# Design review: a nanobody against a Pseudomonas Immunity protein 30 domain-containing protein

A methionine on a helix sits at the heart of this site, surrounded by aromatic and aliphatic side chains of the starting nanobody. The target is an Immunity protein 30 domain-containing protein from Pseudomonas, and the sequence shown may be one domain of it. All structures and binding effects described here are computed, not measured.

Target sequence: MKSDALTDTLLKLENAFNDSGEGAVRRIDACIAEVAQLADPASIGPLLSLLDDEAEYDVVMYSLIHAAEHFADPVYVPALLAALPGLLEHSPRWAQVLFTRVLNSEPARLEMVRALREAAAAVKAAALELANSINQQSPEFLAKTMVILVAAQPAA

Starting nanobody: QVQLVESGGGLVQAGGSLRLSCAASGLTVSNYILGWFRQAPGKEREFVAAINRGGVTGYADSVKGRFTISRDNSKNTQYLQMNSLKPEDTAVYYCAAIGVVPVPGVEFPGYWGQGTQVTVSS

Folding the sequences together gives this model.
């Protein structure tokens, strides 16, 4: 029953994002903590969907990220990959932050390589775009991004 | 038609050196990220070394300090200098060229050589 508790708690979080003003960060953080306490992997996609390049409070964006990243790599990384096409379209800055955080963790990076081999074309395209952007901006990532570039390629 | 052709593989004693070459035709190597991968019997293909268009290099931890990737744009060729070779370096080595500019209707193009055997005896 995936459901009712997660759905209700995500709605509360969404309402907290729409309720600006005094105390907004504290209210949003409390709602994120409630979602995290459910420990439901189905929360990962919705949490990431709330990332916003134009957000007033970066600290809240990192709270969303930390709540999603709390899940183990074999759970988190495939969910992140599935979210990448949407993130790249709507919140490309945060997509790059999330992607870079995976690249900087060897276990997470290896899980991303594994998951990309079987990923849908749109997911592979998003990962390739992010890896190329990182290579242009931060060439010291080359060893980390090269394995991503290869994993997302069609077989030769 | 794109071709990547590896050469320079062979049998060598542990502690020895080899230099692999990968000559390209049908593409200009300066437009690509270039690299080497290797595959030992019964294992997955693994990353060895890469060099980007600006000359920045990256290496797998297992080969850092022993292997050096380079390229010569005038000869349209990349190289892998392998020093202090160990039996665990035994593998088929593949060169690669990975496109960095999206091509509409095609993901990023990637090209591979046919491989050259390196065997390091103890």
């Amino acid at each position: 029953m995936k459901s009712d508790a997660l759905t209700d708690t995500l709605l509360k979080l969404e309402n907290a994002f729409n309720d600006s003003g005094e105390g907004a960060v504290r209210r949003i953080d409390a709602c994120i903590a409630e979602v995290a306490q459910l420990a439901d992997p189905a929360s990962i996609g919705p949490l990431l969907s709330l990332l916003d390049d134009e957000a007033e409070y970066d600290v809240v964006m990192y709270s969303l990220i930390h709540a999603a990243e709390h899940f183990a790599d074999p759970v988190y990384v495939p969910a992140l990959l599935a979210a990448l096409p949407g993130l790249l379209e709507h919140s490309p800055r945060w997509a790059q932050v999330l992607f870079t955080r995976v690249l900087n963790s060897e276990p997470a990076r290896l899980e991303m390589v594994r998951a990309l081999r079987e990923a849908a074309a749109a997911v592979k395209a998003a990962a390739l775009e992010l890896a190329n952007s990182i290579n242009q901006q931060s060439p010291e990532f080359l060893a980390k991004t090269m394995v991503i570039l290869v994993a997302a390629q069609p077989a030769a | 038609q794109v071709q990547l052709v590896e050469s320079g593989g062979g049998l060598v004693q542990a502690g020895g050196s080899l230099r692999l070459s990968c000559a390209a035709s049908g593409l200009t190597v300066s437009n690509y990220i270039l690299g080497w991968f290797r595959q030992a019997p019964g294992k997955e293909r693994e990353f060895v070394a890469a060099i980007n268009r600006g000359g920045v290099t990256g290496y797998a931890d297992s080969v850092k300090g022993r292997f050096t990737i380079s390229r010569d744009n005038s000869k349209n060729t990349q190289y892998l200098q392998m020093n202090s070779l160990k039996p665990e370096d035994t593998a088929v080595y593949y060169c690669a060229a990975i496109g960095v500019v999206p091509v509409p209707g095609v993901e990023f193009p990637g090209y591979w050589g046919q491989g050259t055997q390196v065997t390091v005896s103890s």

Residues are numbered sequentially along each chain, not by an antibody scheme. The target's Met146 lies in a largely hydrophobic helical stretch from Pro139 to Val150, with Gln153 and Pro154 in the following loop and Leu128 and Asn132 on a neighboring helix. The binder meets this surface with all its CDR loops and with framework residues Phe37, Phe47 and Trp112.

## 1. Ile33 to Val

The binder's Ile33, in CDR1, rests against the target's Met146. Introduced into the binder, Ile33 to Val gives a predicted affinity that is conserved. Valine keeps that contact and adds the target's Leu149, so the smaller branched side chain seems sufficient. The mutation is not carried forward.

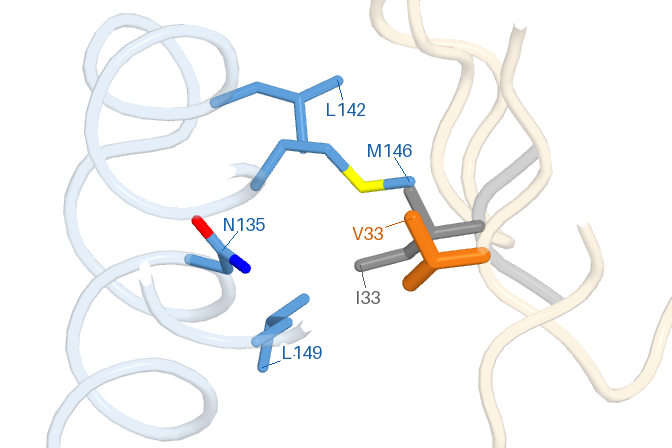
Ile33 to Val, with the old side chain gray, the new one orange, and the target's Asn135, Leu142, Met146 and Leu149 blue. In every panel, a dashed line is a polar contact in that particular model; the discussion ignores those that don't recur across predictions.

## 2. Gly99 to Asn

In the binder's CDR3, Gly99 only grazes the target's Asn132. Assessed with Gly99 to Asn, the candidate is predicted to perform like the starting design, which stays in place. Asparagine makes the same marginal contact, and its amide apparently finds no useful partner.

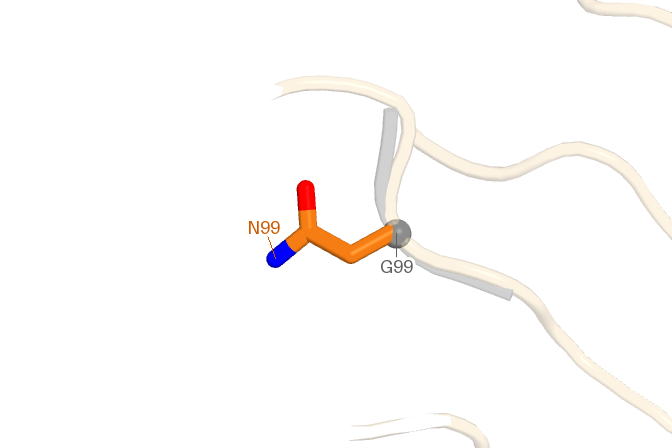
Gly99 to Asn, with no target residue near enough to be drawn.

## 3. Ile98 to Tyr and Pro109 to Ser

Two changes are made to CDR3: Ile98 to Tyr and Pro109 to Ser. The isoleucine lies against the target's Met146 and Leu149, while the proline brushes its Gln153. The computed outcome for binding is a steep decline, and both are dropped.

Tyrosine keeps the old contacts and reaches the target's Val150, while serine has no lasting contact. A bulky ring may crowd the center of the interface, though neither mutation is tested alone.

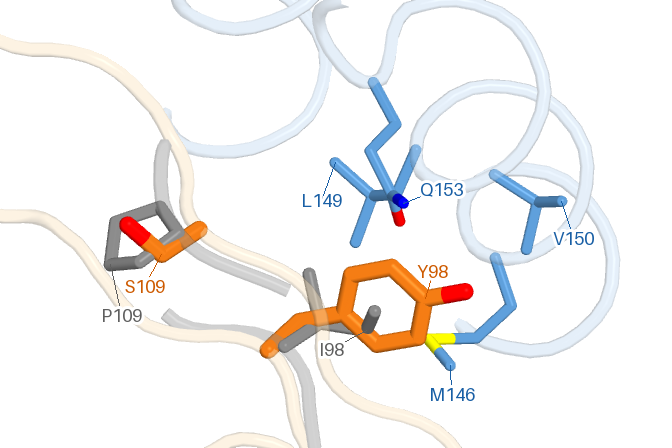
Ile98 to Tyr and Pro109 to Ser, beside the target's Met146, Leu149, Val150 and Gln153.

## 4. Gly99 to Arg

The binder's Gly99 lies just within reach of the target's Asn132. If the binder undergoes Gly99 to Arg, the complex is expected to form less readily, so glycine stays. Arginine settles against nothing on the target, although the binder's Val100 gains contact with the target's Leu149. A long, charged side chain without a partner may disturb the loop.

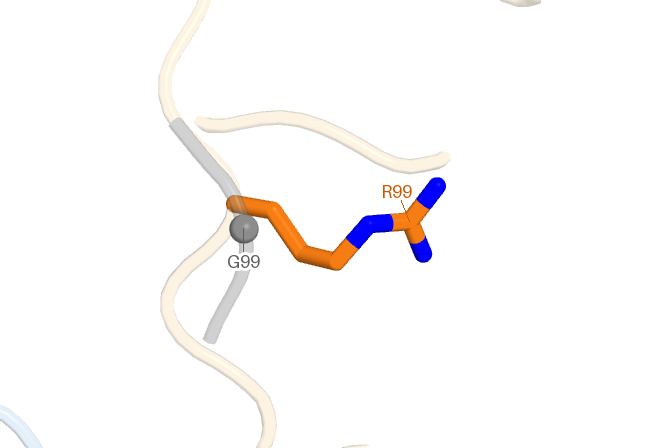
Gly99 to Arg, with no target residue within drawing distance.

## 5. Pro109 to Gly

Pro109, late in CDR3, makes only glancing contact with the target's Gln153. Carrying Pro109 to Gly, the candidate is predicted to be a stronger binder than the starting design and becomes the best design so far.

Glycine touches Gln153 just as lightly, but the binder's adjacent Phe108 now leans on the target's Pro154. Proline restricts the backbone and glycine frees it, which plausibly lets the aromatic ring seat better.

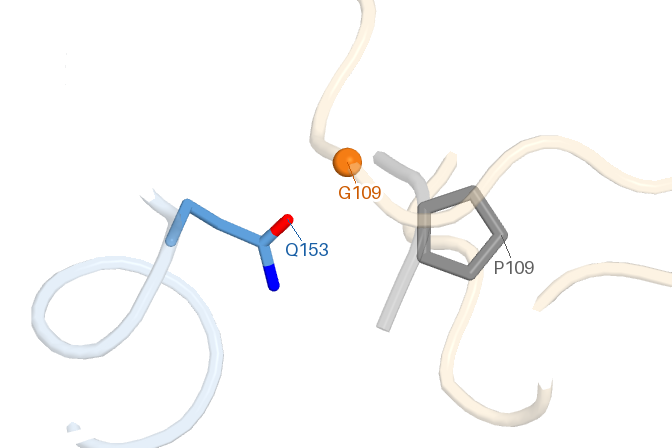
Pro109 to Gly, next to the target's Gln153.

## 6. Val56 to Ser and Gly99 to Leu

Val56, in CDR2, sits against the target's Pro139, and the binder's Gly99 now has no persistent target contact. In this model, Val56 to Ser with Gly99 to Leu appears to leave the binder no better or worse at binding, and neither is kept. Serine still meets Pro139 and leucine engages nothing, suggesting that this edge contact does not require a hydrophobic side chain.

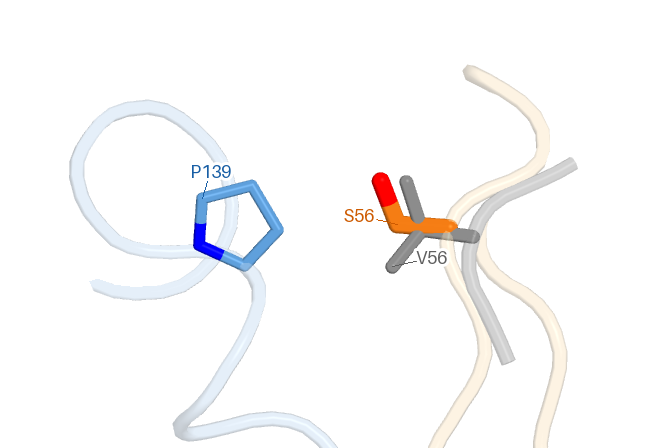
Val56 to Ser, next to the target's Pro139.

## 7. Thr57 to Lys and Gly99 to Phe

Thr57, in CDR2, skims the target's Leu142, while the binder's Gly99 has no regular partner. Introduced together, Thr57 to Lys and Gly99 to Phe give a predicted affinity that is compromised, and both are set aside.

Neither new side chain adds a contact. Elsewhere, the binder's Val100 loses the target's Asn132, and its Phe108 loses the target's Pro154. Both losses fall in CDR3, hinting that the new ring displaces that loop, but lysine may contribute.

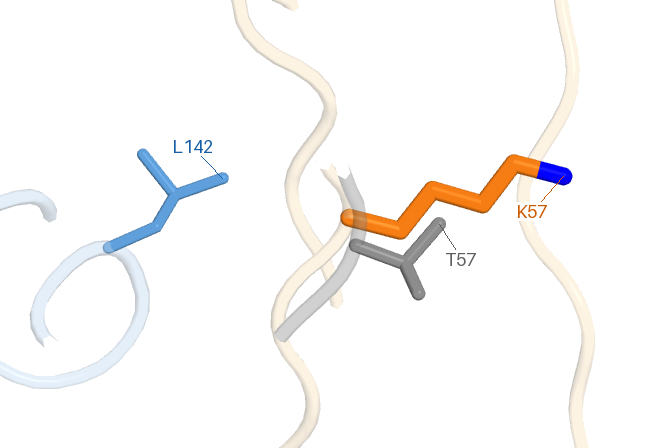
Thr57 to Lys, beside the target's Leu142.

## 8. Ile33 to Thr and Tyr59 to Ser

The binder's Ile33 presses on the target's Met146, and Tyr59, in CDR2, just reaches the target's Ala143. Assessed with Ile33 to Thr and Tyr59 to Ser, the candidate is predicted to underperform the best design so far and is dropped.

The contacts are unchanged and do not explain the result. Since the similarly sized valine is tolerated at position 33, threonine's hydroxyl may suit the nonpolar surface poorly, or the lost tyrosine ring may matter.

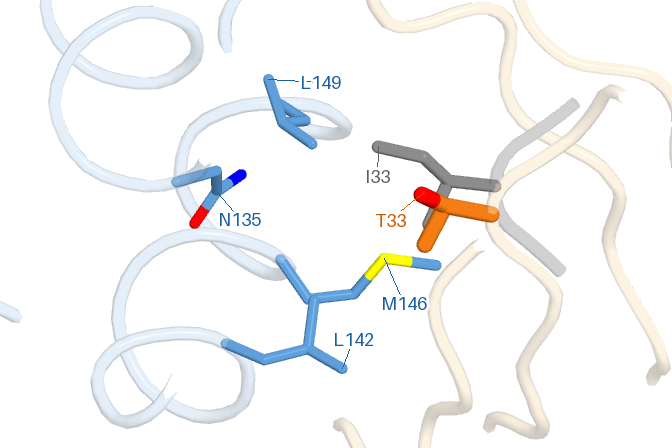
Ile33 to Thr, with the target's Asn135, Leu142, Met146 and Leu149.

## 9. Ala50 to Asn and Phe108 to Leu

The binder receives Ala50 to Asn in CDR2 and Phe108 to Leu in CDR3. The alanine nestles against the target's Leu142 and Met146, and the phenylalanine against its Leu128 and Pro154. The predicted outcome for binding is a large decline, so neither is kept.

Asparagine retains alanine's contacts and hydrogen bonds to the backbone of Leu142, but the new leucine has no stable hold on the target. Burying a polar amide and losing the aromatic contacts could each be costly, and their effects cannot be separated here.

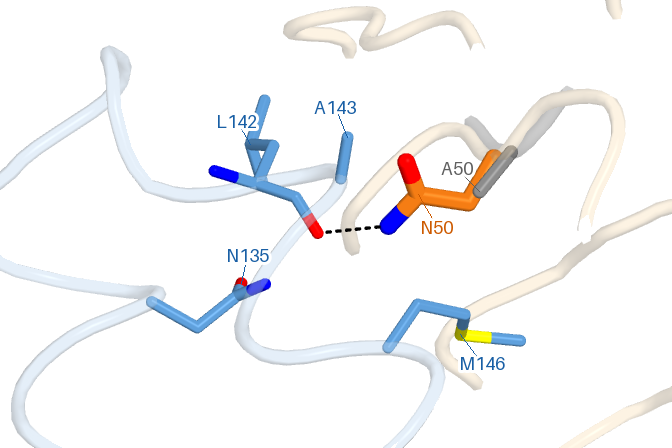
Ala50 to Asn, with the target's Asn135, Leu142, Ala143 and Met146.

## 10. Gly58 to Glu and Val100 to Ala

Gly58, in CDR2, lightly touches the target's Leu142 and Ala143, while Val100, in CDR3, rests on the target's Asn132. If the binder undergoes Gly58 to Glu and Val100 to Ala, the complex is expected to form far less readily. Both are discarded.

Glutamate presses against Leu142 and Ala143, and the binder's Ile33 also meets Leu142. Alanine only grazes the target's Asn132 and Gln136. A charged side chain wedged against the hydrophobic helix is a plausible cause, though it is not isolated.

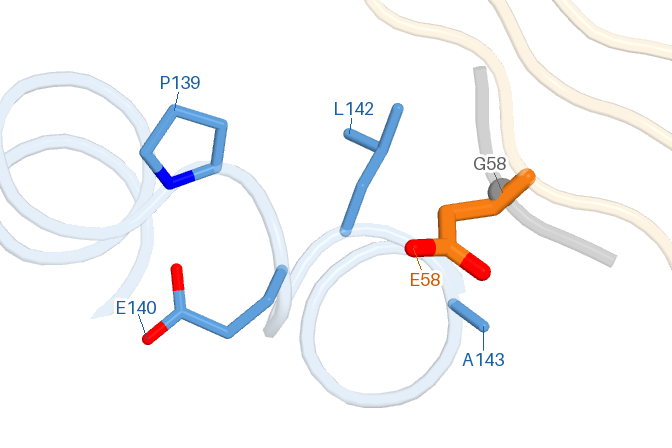
Gly58 to Glu, with the target's Pro139, Glu140, Leu142 and Ala143.

## 11. Gly58 to Val and Val100 to Leu

The binder's Gly58 again starts close to the target's Leu142 and Ala143, and its Val100 against the target's Asn132. Carrying Gly58 to Val and Val100 to Leu, the candidate is predicted to be a much weaker binder than the best design so far and is dropped.

The new leucine reaches the target's Leu149 as well as Asn132. The binder's Val58 and Ile33 now bear on Leu142, while its Asn52 loses that contact. This rearrangement suggests that even uncharged bulk at position 58 shifts the fit.

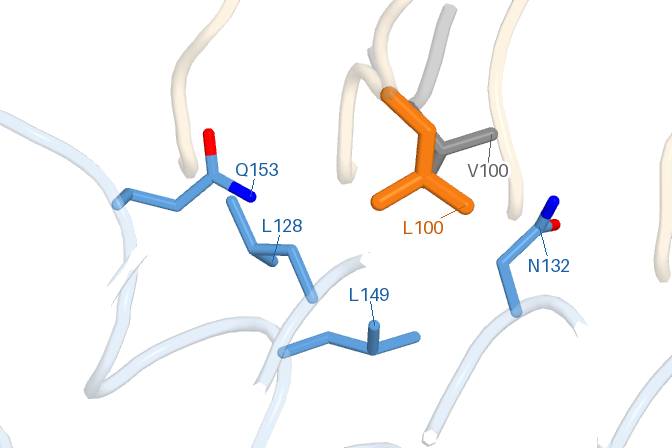
Val100 to Leu, with the target's Leu128, Asn132, Leu149 and Gln153.

## 12. Val100 to Ala and Gly110 to Ala

In CDR3, Val100 contacts the target's Asn132, and the backbone of Gly110 hydrogen bonds to the target's Gln153. In this model, Val100 to Ala with Gly110 to Ala appears to leave binding no better or worse, and neither is adopted.

The binder's Ala110 keeps the hydrogen bond and adds packing against Gln153. Its Ala100 scarcely reaches Asn132, and its Phe108 leaves the target's Pro154. Gains and losses may cancel, but the tolerance of Ala100 points toward glutamate as the main liability in candidate 10.

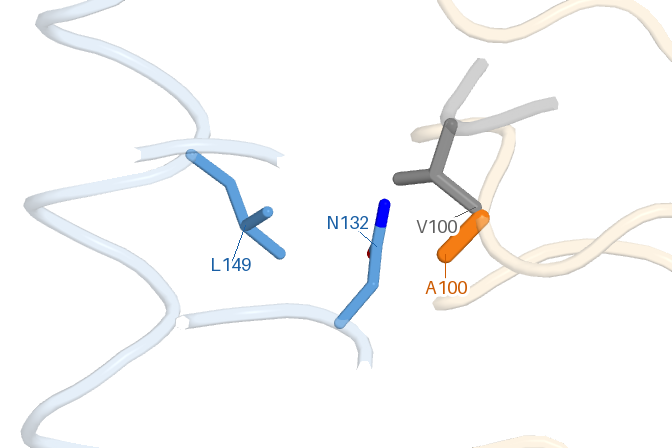
Val100 to Ala, beside the target's Asn132 and Leu149.

## 13. Gly58 to Ser and Gly110 to Ala

The binder's Gly58 brushes the target's Leu142 and Ala143, and its Gly110 bonds through the backbone to the target's Gln153. Introduced together, Gly58 to Ser and Gly110 to Ala give a predicted affinity that is severely compromised. Neither is retained.

Serine lies against Leu142 and hydrogen bonds to the backbone of Ala143, while the new alanine touches Gln153 without the backbone bond. Ala110 is tolerated in candidate 12, and every candidate replacing Gly58 fares much worse, so the likeliest reading is that position 58 has no room for a side chain.

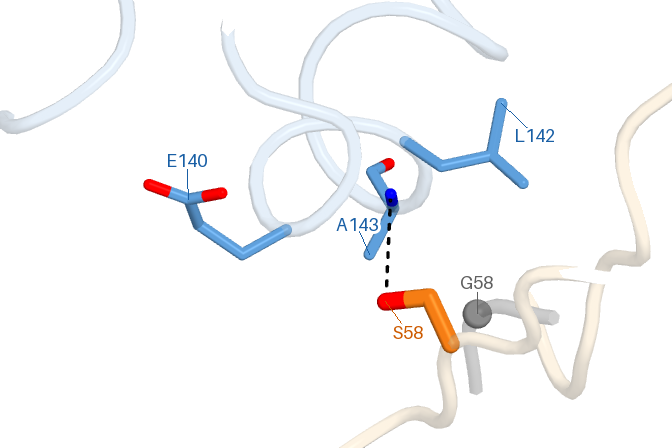
Gly58 to Ser, with the target's Glu140, Leu142 and Ala143.

## 14. Ile98 to Val and Glu107 to Pro

In CDR3, Ile98 currently rests on the target's Met146, and Glu107 has no consistent target contact. Assessed with Ile98 to Val and Glu107 to Pro, the candidate is predicted to outperform the best design so far. Both mutations are carried forward alongside Gly109.

Valine contacts the target's Met146, Leu149 and Gln153, and the backbone of the binder's Gly99 gains a hydrogen bond to Gln153, although its Phe108 loses the target's Leu128. The smaller side chain may let the loop settle closer, while proline, which stays clear of the target, may stiffen it. Either could account for the gain.

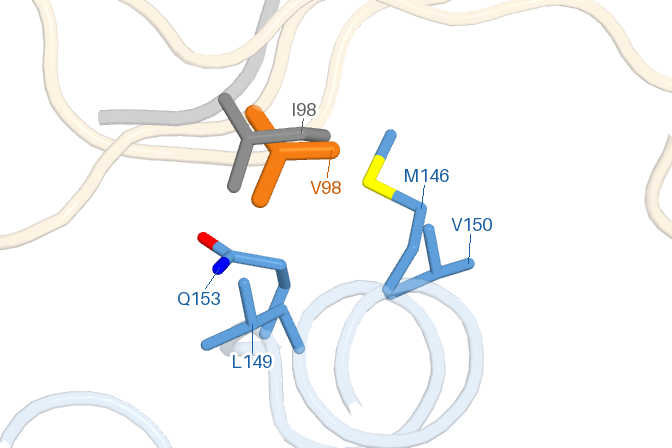
Ile98 to Val, with the target's Met146, Leu149, Val150 and Gln153.

## 15. Ile33 to Val and Asn52 to Ser

The changes are Ile33 to Val in CDR1 and Asn52 to Ser in CDR2, where the old residues lie against the target's Met146 and Leu142, respectively. The computed outcome for binding is an improvement, and this candidate becomes the best design so far.

The new valine contacts the target's Met146 and Leu149, serine only skims Leu142, and the binder's Val98 gains the target's Val150. Smaller side chains may allow a closer fit. Val33 alone is neutral in candidate 1, so the benefit may come from serine, the pairing or the altered CDR3.

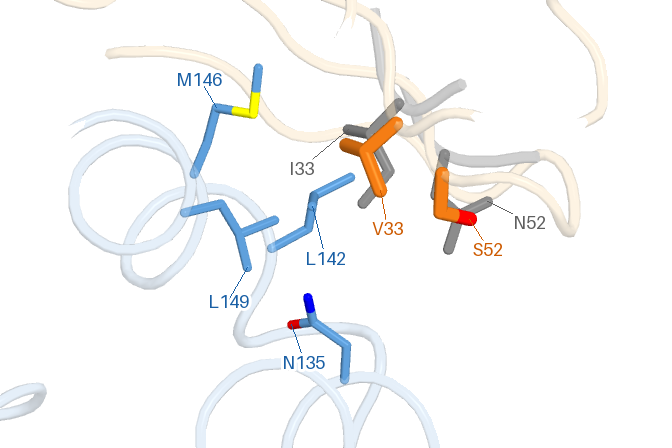
Ile33 to Val and Asn52 to Ser, with the target's Asn135, Leu142, Met146 and Leu149.

## 16. Val100 to Gly

The binder's Val100 now spans the target's Asn132 and Leu149. If the binder undergoes Val100 to Gly, the complex is expected to form less readily, so valine stays. Glycine makes a backbone hydrogen bond to Asn132 but gives up the side-chain packing, and the bond apparently does not repay that loss.

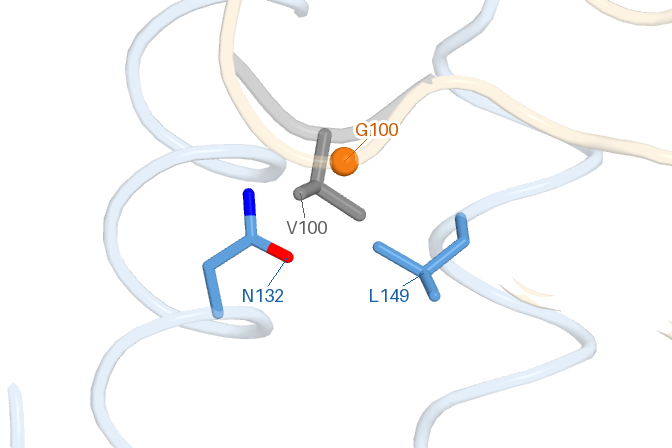
Val100 to Gly, beside the target's Asn132 and Leu149.

## 17. Gly109 to Glu

The binder's Gly109 lightly touches the target's Gln153 and Pro154. Carrying Gly109 to Glu, the candidate is predicted to be a weaker binder than the best design so far and is not kept. Glutamate grazes only Gln153 and finds no charged partner on the target. As in candidate 5, the loop seems to benefit from glycine's backbone freedom.

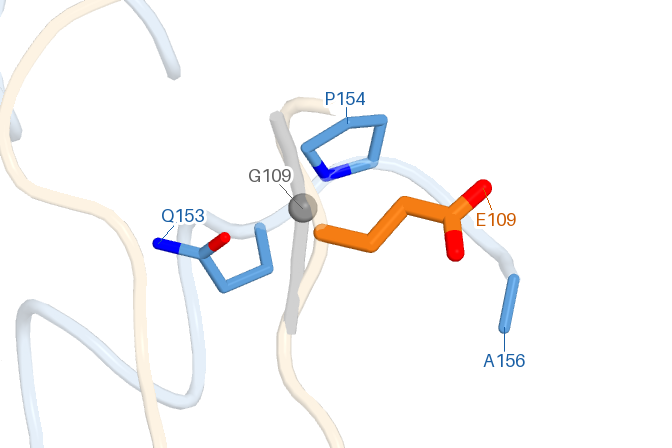
Gly109 to Glu, with the target's Gln153, Pro154 and Ala156.

## The resulting design

The overall best is candidate 15, which carries Ile33 to Val, Asn52 to Ser, Ile98 to Val, Glu107 to Pro and Pro109 to Gly. It is predicted to bind far better than the starting design, and its interface is modelled with confidence.

Final nanobody: QVQLVESGGGLVQAGGSLRLSCAASGLTVSNYVLGWFRQAPGKEREFVAAISRGGVTGYADSVKGRFTISRDNSKNTQYLQMNSLKPEDTAVYYCAAVGVVPVPGVPFGGYWGQGTQVTVSS

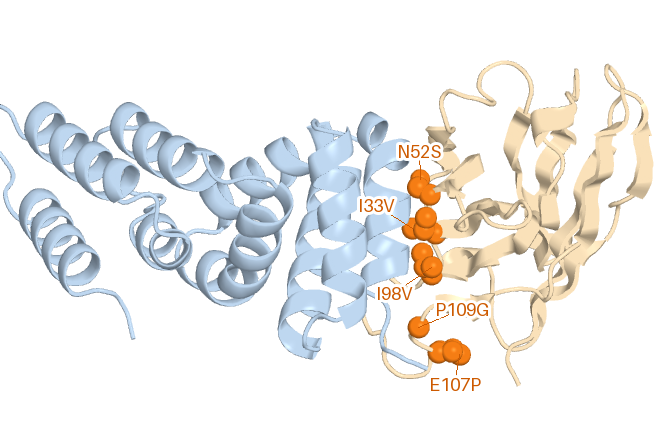
The final complex, with the target pale blue, the binder pale orange and the side chains that differ from the start as orange spheres.

## What this target wants from a binder

The predictions favor compact, nonpolar side chains around the target's Met146, supplied by the binder's Val33, Ala50 and Val98. Framework residues Phe37, Phe47 and Trp112 cover the target's helix from Ala143 to Val150, though none is varied here. At the edges, the binder's Val100 meets the target's Asn132 and Leu149, its Phe108 meets the target's Leu128 and Pro154, and either valine or serine at position 56 appears to suit the target's Pro139.

The target's Gln153 is held by backbone hydrogen bonds from the binder's Gly99 and Gly110. The predictions also favor glycine at binder positions 58 and 109, while Ser52 and Pro107 are supported only as members of pairs.

On the binder, the predictions argue against arginine at 99, glycine at 100 and proline or glutamate at 109. Paired mutations further caution against any side chain at 58, large rings at 98 or 99, polar groups at 33 or 50, and loss of the ring at 108. Added contacts or hydrogen bonds do not reliably improve predicted binding, which appears to depend on small side chains letting the binder lie close against the helix.